The binder covers a mixed surface on the bacterial ribonuclease VapC, where short stretches of helix meet exposed loops and nonpolar side chains lie among charged ones.

Target sequence: MTPDVNVLVAAFRSDHPHHIVARPWLEQAVAAVSSGTTLTVMPMVVASFLRLVTSPRIFRSPTPIEQAVDFVDALLAVPGVQLMELGSEWPRLRRLCLDKQFAGNLLPDAWLAAAVVHSGEHLVSFDRDFRKSINRAHFTLLEASA

The starting minibinder: PKKEIVKLLKEAYKNLKNEMSEEQREAATMAIYPPKREQIEIVLDNFKDLAEELKDESKKKFLEKIIKEIEEELKN

In silico complex, binder last:
């Protein structure tokens, strides 16, 4: 399975409103790798994570880049957690752009959806809009805390 | 007033999410669970920047109205 950026941001920042849901999810996902599940991290998700947690446009006290990098390093250091190699998903992303008119600010989500579908991964996210581009058999919506 | 601000933020998000950057979307969704003044102020600054960037005049006027309404609610 693979987490969307909003899951990683929420798991990392204790002041994120979804932290109480996302942090236990991530801890359980990491623990389950030793028992035969996989945890895959998408490269575009890493890039977005680093940008979002360091942004004063989101957090009044942004994360220093060094601390954000340390979190990613610690996650990828877990045996069985892997950073996925991408590129072969381009035909699917191309199709989304031409057929469904994904452009501009929609493109990061479109690329992630293309990578998930192409690789046969399972996406976990707080964003229900992924149901429009990913079959529900490959998508889990995390419930935000009430 | 916080309930009215949440309603205004949701309305802006629904109509303009495709115009928002990833950062703007993340900040906006955080501001409604539960709303905090500090987070609302961050979102207002983001909305002002978005209003300056918007080329669609009707979307620009819509967002400027939302900004004004939220600012008025914060005074109460």
């Amino acid at each position: 399975m693979t987490p969307d950026v909003n899951v990683l941001v929420a798991a990392f920042r204790s002041d994120h409103p979804h932290h109480i849901v996302a942090r236990p999810w991530l801890e359980q996902a990491v623990a389950a790798v030793s028992s035969g599940t996989t945890l895959t991290v998408m490269p575009m998700v890493v890039a977005s994570f680093l940008r979002l947690v360091t942004s004063p446009r989101i957090f009044r006290s942004p994360t220093p880049i060094e601390q954000a990098v340390d979190f990613v390093d610690a996650l990828l250091a877990v045996p069985g957690v892997q950073l996925m190699e991408l590129g072969s998903e381009w035909p699917r992303l191309r199709r989304l752009c031409l057929d469904k008119q994904f452009a501009g600010n929609l493109l990061p989500d479109a690329w992630l959806a293309a990578a998930v579908v192409h690789s046969g991964e399972h996406l976990v996210s707080f964003d229900r809009d992924f149901r429009k581009s990913i079959n529900r058999a490959h998508f889990t919506l995390l419930e935000a805390s009430a | 007033p916080k309930k009215e601000i949440v309603k205004l933020l949701k309305e802006a998000y629904k109509n303009l999410k495709n115009e928002m950057s990833e950062e703007q979307r993340e900040a906006a969704t955080m501001a409604i669970y539960p709303p905090k003044r500090e987070q609302i102020e961050i979102v207002l600054d983001n909305f002002k920047d978005l209003a300056e960037e918007l080329k669609d005049e009707s979307k620009k006027k819509f967002l400027e109205k939302i900004i004004k309404e939220i600012e008025e609610e914060l005074k109460n």

Nothing here has been tested at the bench: all structures and effects on binding are computed. Each mutant is built from, and compared with, the best design so far, called the incumbent.

## Position 20

What does M20->N do in the loop after the binder's first helix? The calculation strongly disfavors it. M20 hydrogen-bonds to target N105 through its backbone, which asparagine could also do, yet the mutant cannot be placed reliably. Perhaps the methionine side chain helps shape the loop.

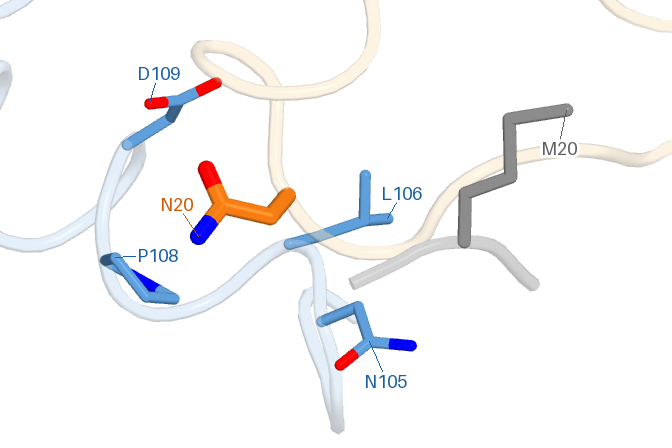
M20->N laid onto the earlier pose near target N105, L106, P108 and D109, with the old side chain gray, the new one orange and target residues blue. Only one of the repeated predictions is pictured each time, with dashes for its possible hydrogen bonds; the text follows the consensus of the predictions, so the two can differ.

## Position 39

How does Q39->V fare in the third helix? It is predicted to bind more weakly. Glutamine hydrogen-bonds to the backbone of target I58, whereas valine, short and nonpolar, keeps no lasting contact.

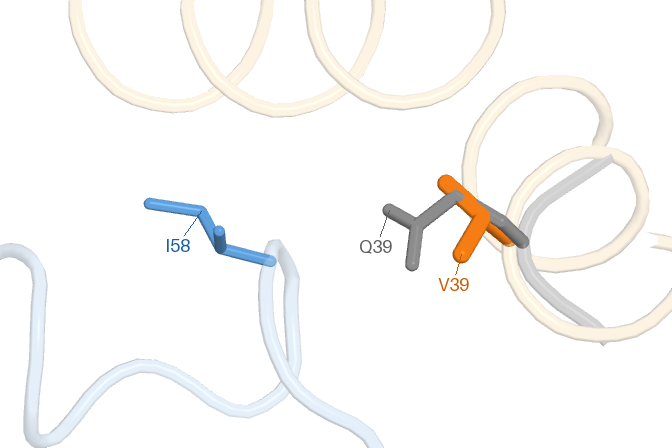
Q39->V beside target I58.

## Position 22

What happens when E22->Q removes a charge from the second helix? The calculation favors it, and it becomes the incumbent. The salt bridge to target R51 turns into a hydrogen bond, contacts with target S48 and L52 remain, and target P108 is added. Binder R25 also gains a salt bridge to target D109. A neutral amide may suit a site so near that aspartate.

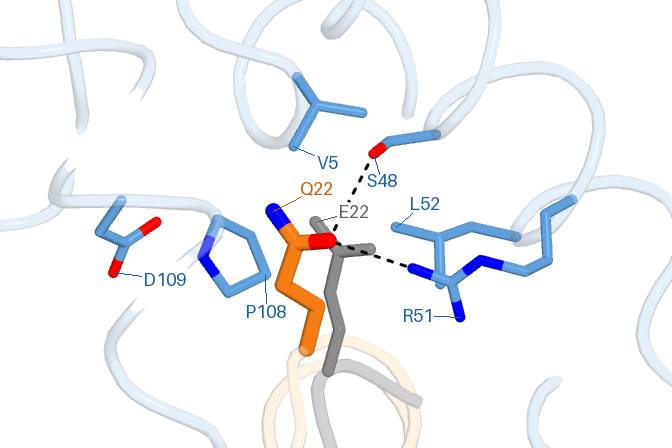
E22->Q among target S48, R51, L52, P108 and D109.

## Position 22 again

And if Q22->L makes that side chain nonpolar? Predicted binding weakens. Leucine rests against target S48, R51 and L52 but cannot hydrogen-bond to them, and binder E23 loses its bond to target S55. The site seems to reward polarity as well as fit.

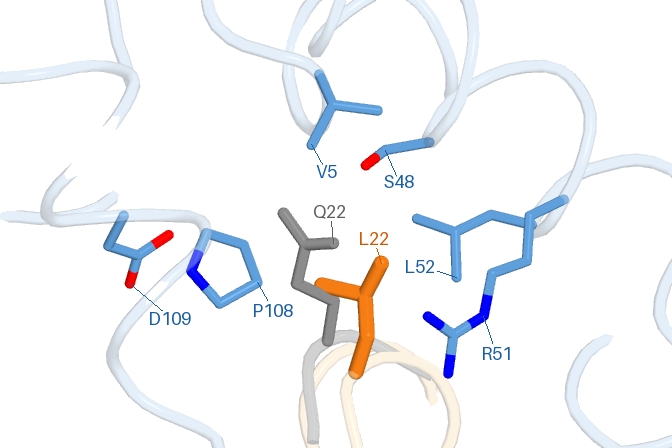
Q22->L among target S48, R51, L52 and P108.

## Position 46

What comes of N46->K in the third helix? This mutant is disfavored. Asparagine hydrogen-bonds to both backbone and side chain of target R57. Lysine gives up those bonds and puts a positive charge beside the arginine, a likely source of repulsion.

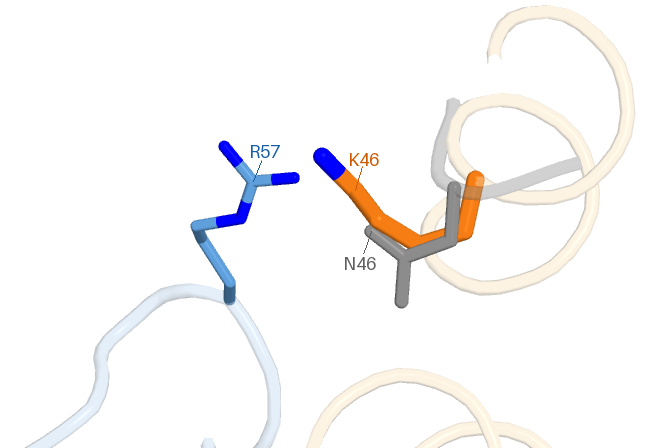
N46->K beside target R57.

## Position 27

How does the second helix take A27->E? The mutant is predicted to bind much more weakly. Glutamate keeps alanine's contact with target I58 and adds a salt bridge to target R57, but binder E23 and N46 lose hydrogen bonds to target S55 and the R57 backbone. The longer side chain probably crowds its neighbors.

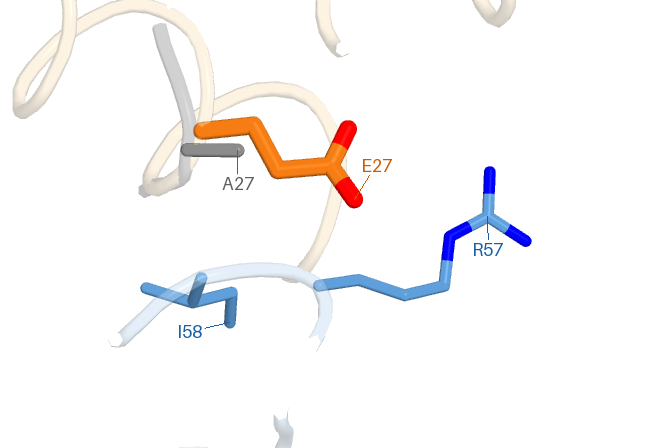
A27->E beside target R57 and I58.

## Positions 42 and 45

What about I42->M with D45->A, both in the third helix? The calculation sees little difference, so the incumbent stays. Methionine lies along target R57 and I58 as isoleucine does, trading R60 for F59. Neither residue at binder position 45 holds a contact.

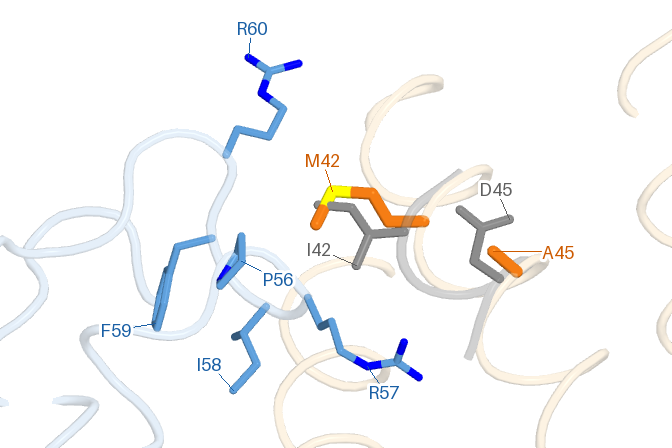
I42->M with D45->A, near target residues P56 to R60.

## Position 27 again

Where does A27->Y lead? It is heavily disfavored. Alanine sits against target I58, but with tyrosine no dependable pose emerges. Taken with the glutamate result, this suggests room for only a small side chain.

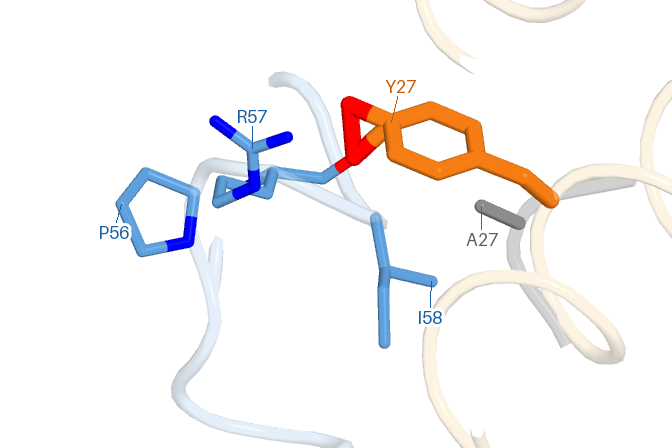
A27->Y near target P56, R57 and I58.

## Position 33

What is the effect of Y33->L, in the loop after the second helix? Weaker binding is predicted. Both side chains touch target P17, so the contacts leave this unexplained, though aromatic rings often stack well against proline.

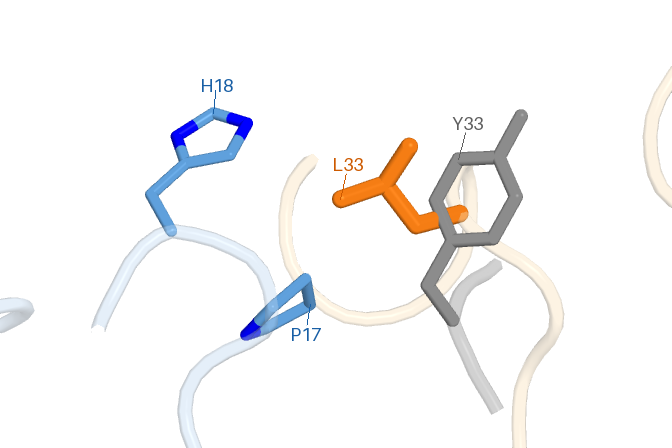
Y33->L beside target P17 and H18.

## Position 25

How does the calculation judge R25->Q in the second helix? It disfavors the mutation. Arginine forms a salt bridge with target D109, while the shorter, neutral glutamine only grazes target N105. The lost charge pair is the likely cost.

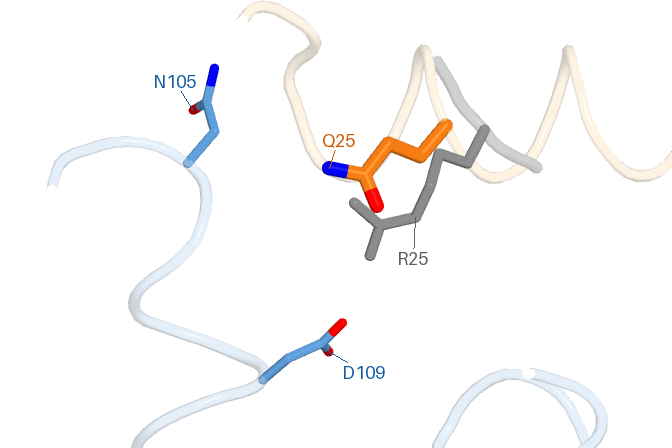
R25->Q near target N105 and D109.

## Position 21

What follows from S21->Q, just before the second helix? Predicted binding falls sharply. Serine hardly reaches target N105, yet the mutant has no reliable placement. Contacts cannot explain that; serine may help start the helix.

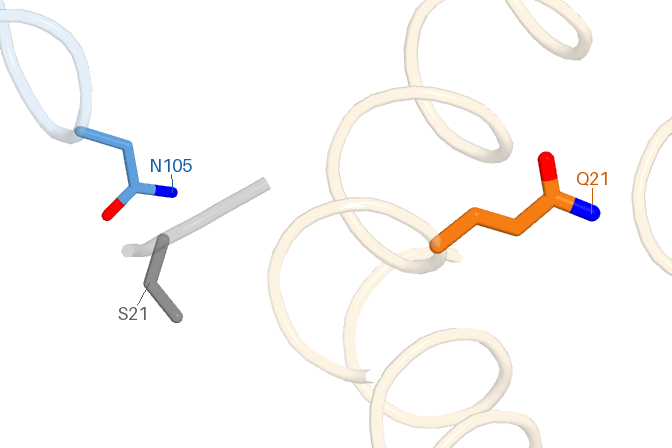
S21->Q laid onto the earlier pose near target N105.

## Position 39 again

How does Q39->I compare with the incumbent? It is strongly disfavored. Glutamine by now only brushes target I58, F59 and R60, and isoleucine brushes target P17 instead. Binder Y33 leaves P17, and binder N46 loses a hydrogen bond to target R57. Like valine, this branched, nonpolar residue seems ill suited here.

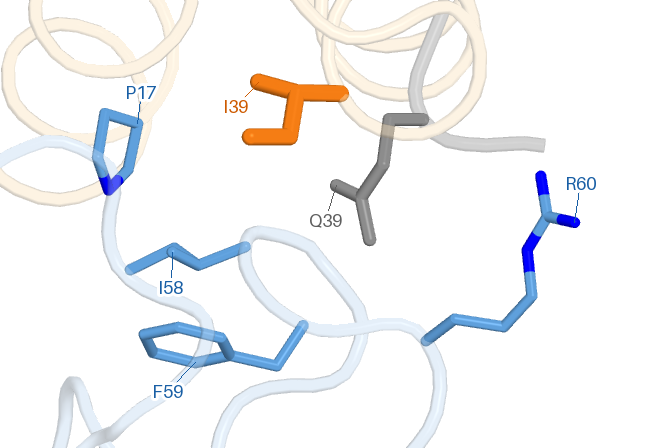
Q39->I near target P17, I58, F59 and R60.

## Position 42

What does the isomer swap I42->L bring? The mutant is predicted to bind more tightly and takes over as incumbent. Isoleucine rests on target R57, I58 and R60, while leucine touches P56 through R60 only lightly. Binder E23 gains a salt bridge to target R57 but leaves L52. That also happens in the methionine mutant without benefit, so leucine's greater preference for helices may matter more.

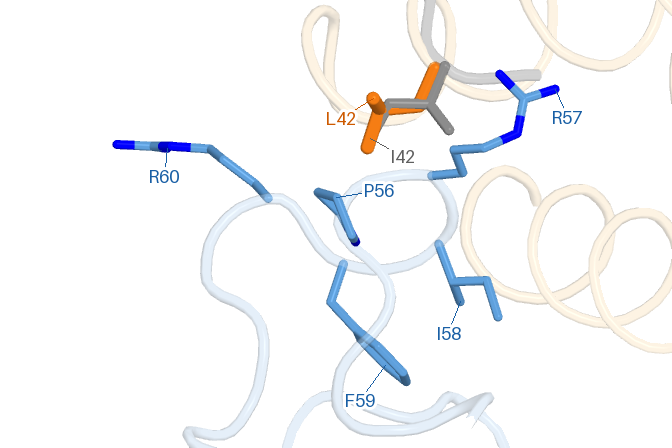
I42->L along target residues P56 to R60.

## Positions 18 and 23

What if N18->V in the first helix joins E23->F in the second? The pair is strongly disfavored, and its pose is uncertain. N18 lies against target L106, while E23 hydrogen-bonds to target S55 and pairs with R57. Phenylalanine can make neither polar link, but the blame cannot be divided.

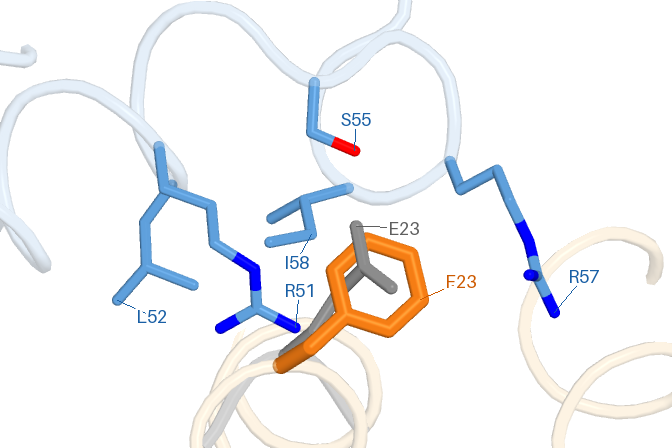
E23->F near target R51, L52, S55, R57 and I58.

## Positions 21 and 38

How do S21->D and, in the third helix, E38->H do together? They are predicted to weaken binding. Aspartate skims target R51, R57 and N105, histidine keeps glutamate's contact with target R60, and binder Q22 slips off target L52. Either mutation could be responsible.

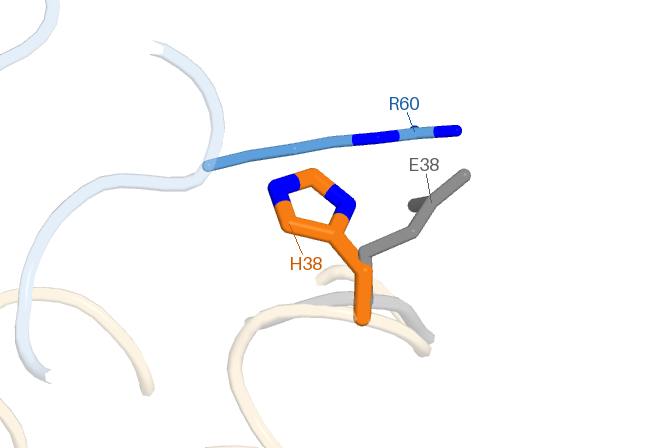
E38->H beside target R60.

## Positions 26 and 39

What results from E26->M in the second helix with Q39->D? The calculation favors the pair, making it the new incumbent. Methionine gives up glutamate's hydrogen bond to target H16, keeps I58 and reaches target N6 and V9. Aspartate only grazes I58, and binder L42 settles against that residue. Better nonpolar packing is a plausible reason, though neither mutation is tested alone.

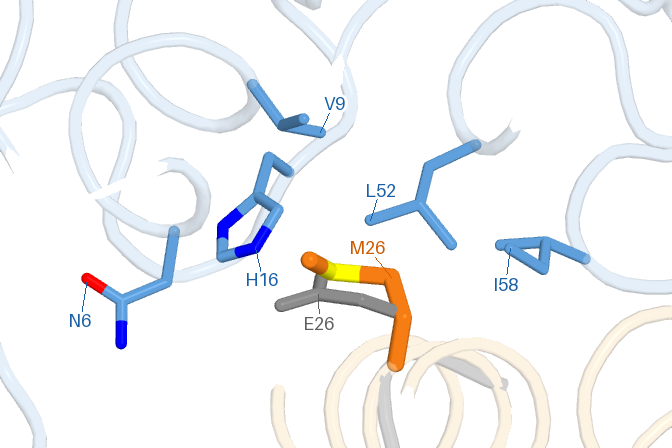
E26->M among target N6, V9, H16, L52 and I58.

## Position 9

What does L9->M do in the first helix? Much weaker binding is predicted. Neither side chain has a steady hold on the target, so the cause may lie in the binder's own fold.

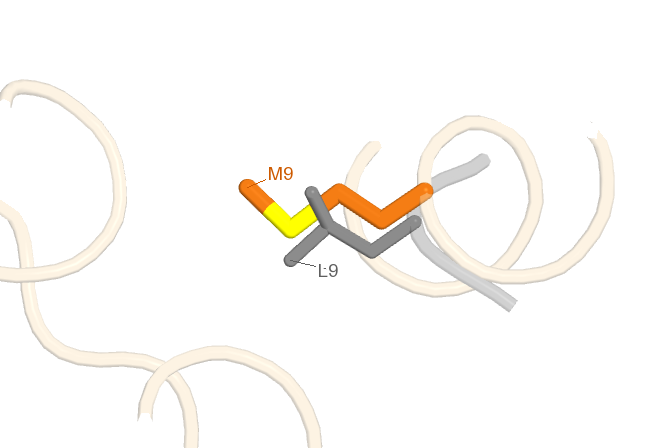
L9->M, with no target residue close enough to be drawn.

## Positions 9 and 58

And L9->M combined with S58->E, in the binder's fourth helix? This is disfavored, though less than L9->M alone. Neither position contacts the target steadily, yet binder E41 loses its salt bridge to target R60, and binder L42 leaves target I58 and F59. The effect appears indirect.

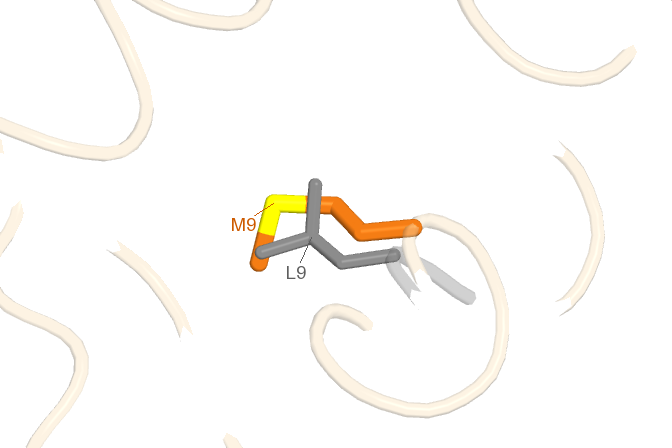
L9->M in the double mutant, with no target residue close enough to be drawn.

## Positions 36 and 58

What about S58->E with K36->E, in the loop before the third helix? The calculation disfavors them by a wide margin. Lysine has no stable contact, and the glutamate replacing it just reaches target R60. That arginine now pairs with binder D39 instead of E41, and binder L42 again leaves target I58 and F59. Both mutants carrying S58->E share these losses, but neither isolates it.

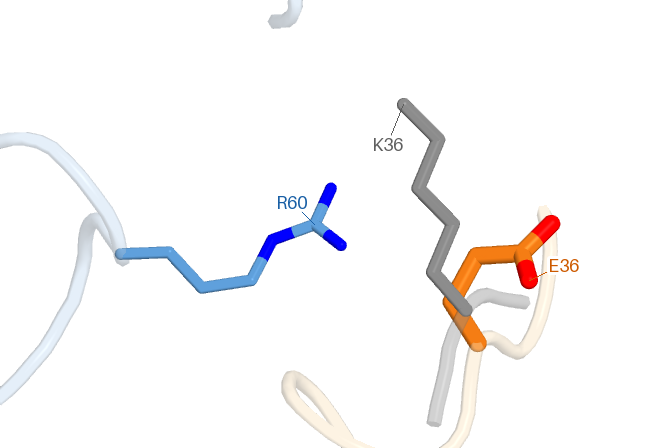
K36->E near target R60.

## What this surface wants

The best design carries E22->Q, E26->M, Q39->D and I42->L. It is predicted to bind much more tightly than the start, with a confidently modelled interface.

Final sequence: PKKEIVKLLKEAYKNLKNEMSQEQRMAATMAIYPPKREDIELVLDNFKDLAEELKDESKKKFLEKIIKEIEEELKN

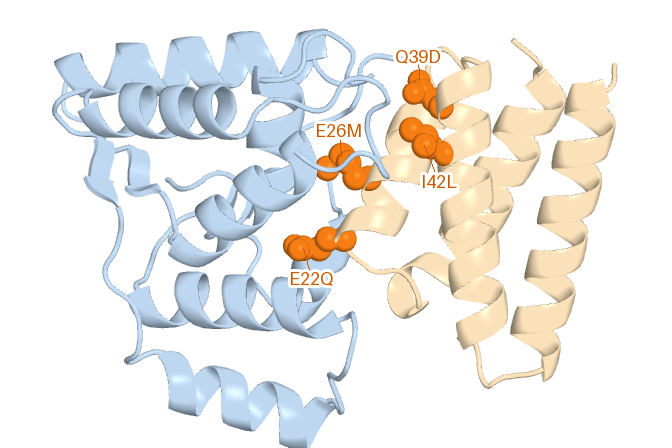
The whole final complex, with the target pale blue, the binder pale orange and side chains that differ from the start as orange spheres.

The predictions favor nonpolar contact around target I58 and F59, supplied by binder M26, a small A27, M30 and L42, with aromatic Y33 against target P17.

Around this patch they favor matched polar partners. Binder Q22 offers a neutral amide to target S48, and binder R25 a positive charge to target D109. Binder E23, N46 and D49 engage target R57, while binder E41 pairs with target R60. Binder K17 meets target D127 and D129, although neither K17, E41 nor D49 is tested by mutation.

The predictions argue against bulk at binder position 27, a positive charge at 46, leucine at 22, and valine or isoleucine at 39. They also favor keeping binder L9, M20 and S21, whose side chains appear to matter despite little contact with the target.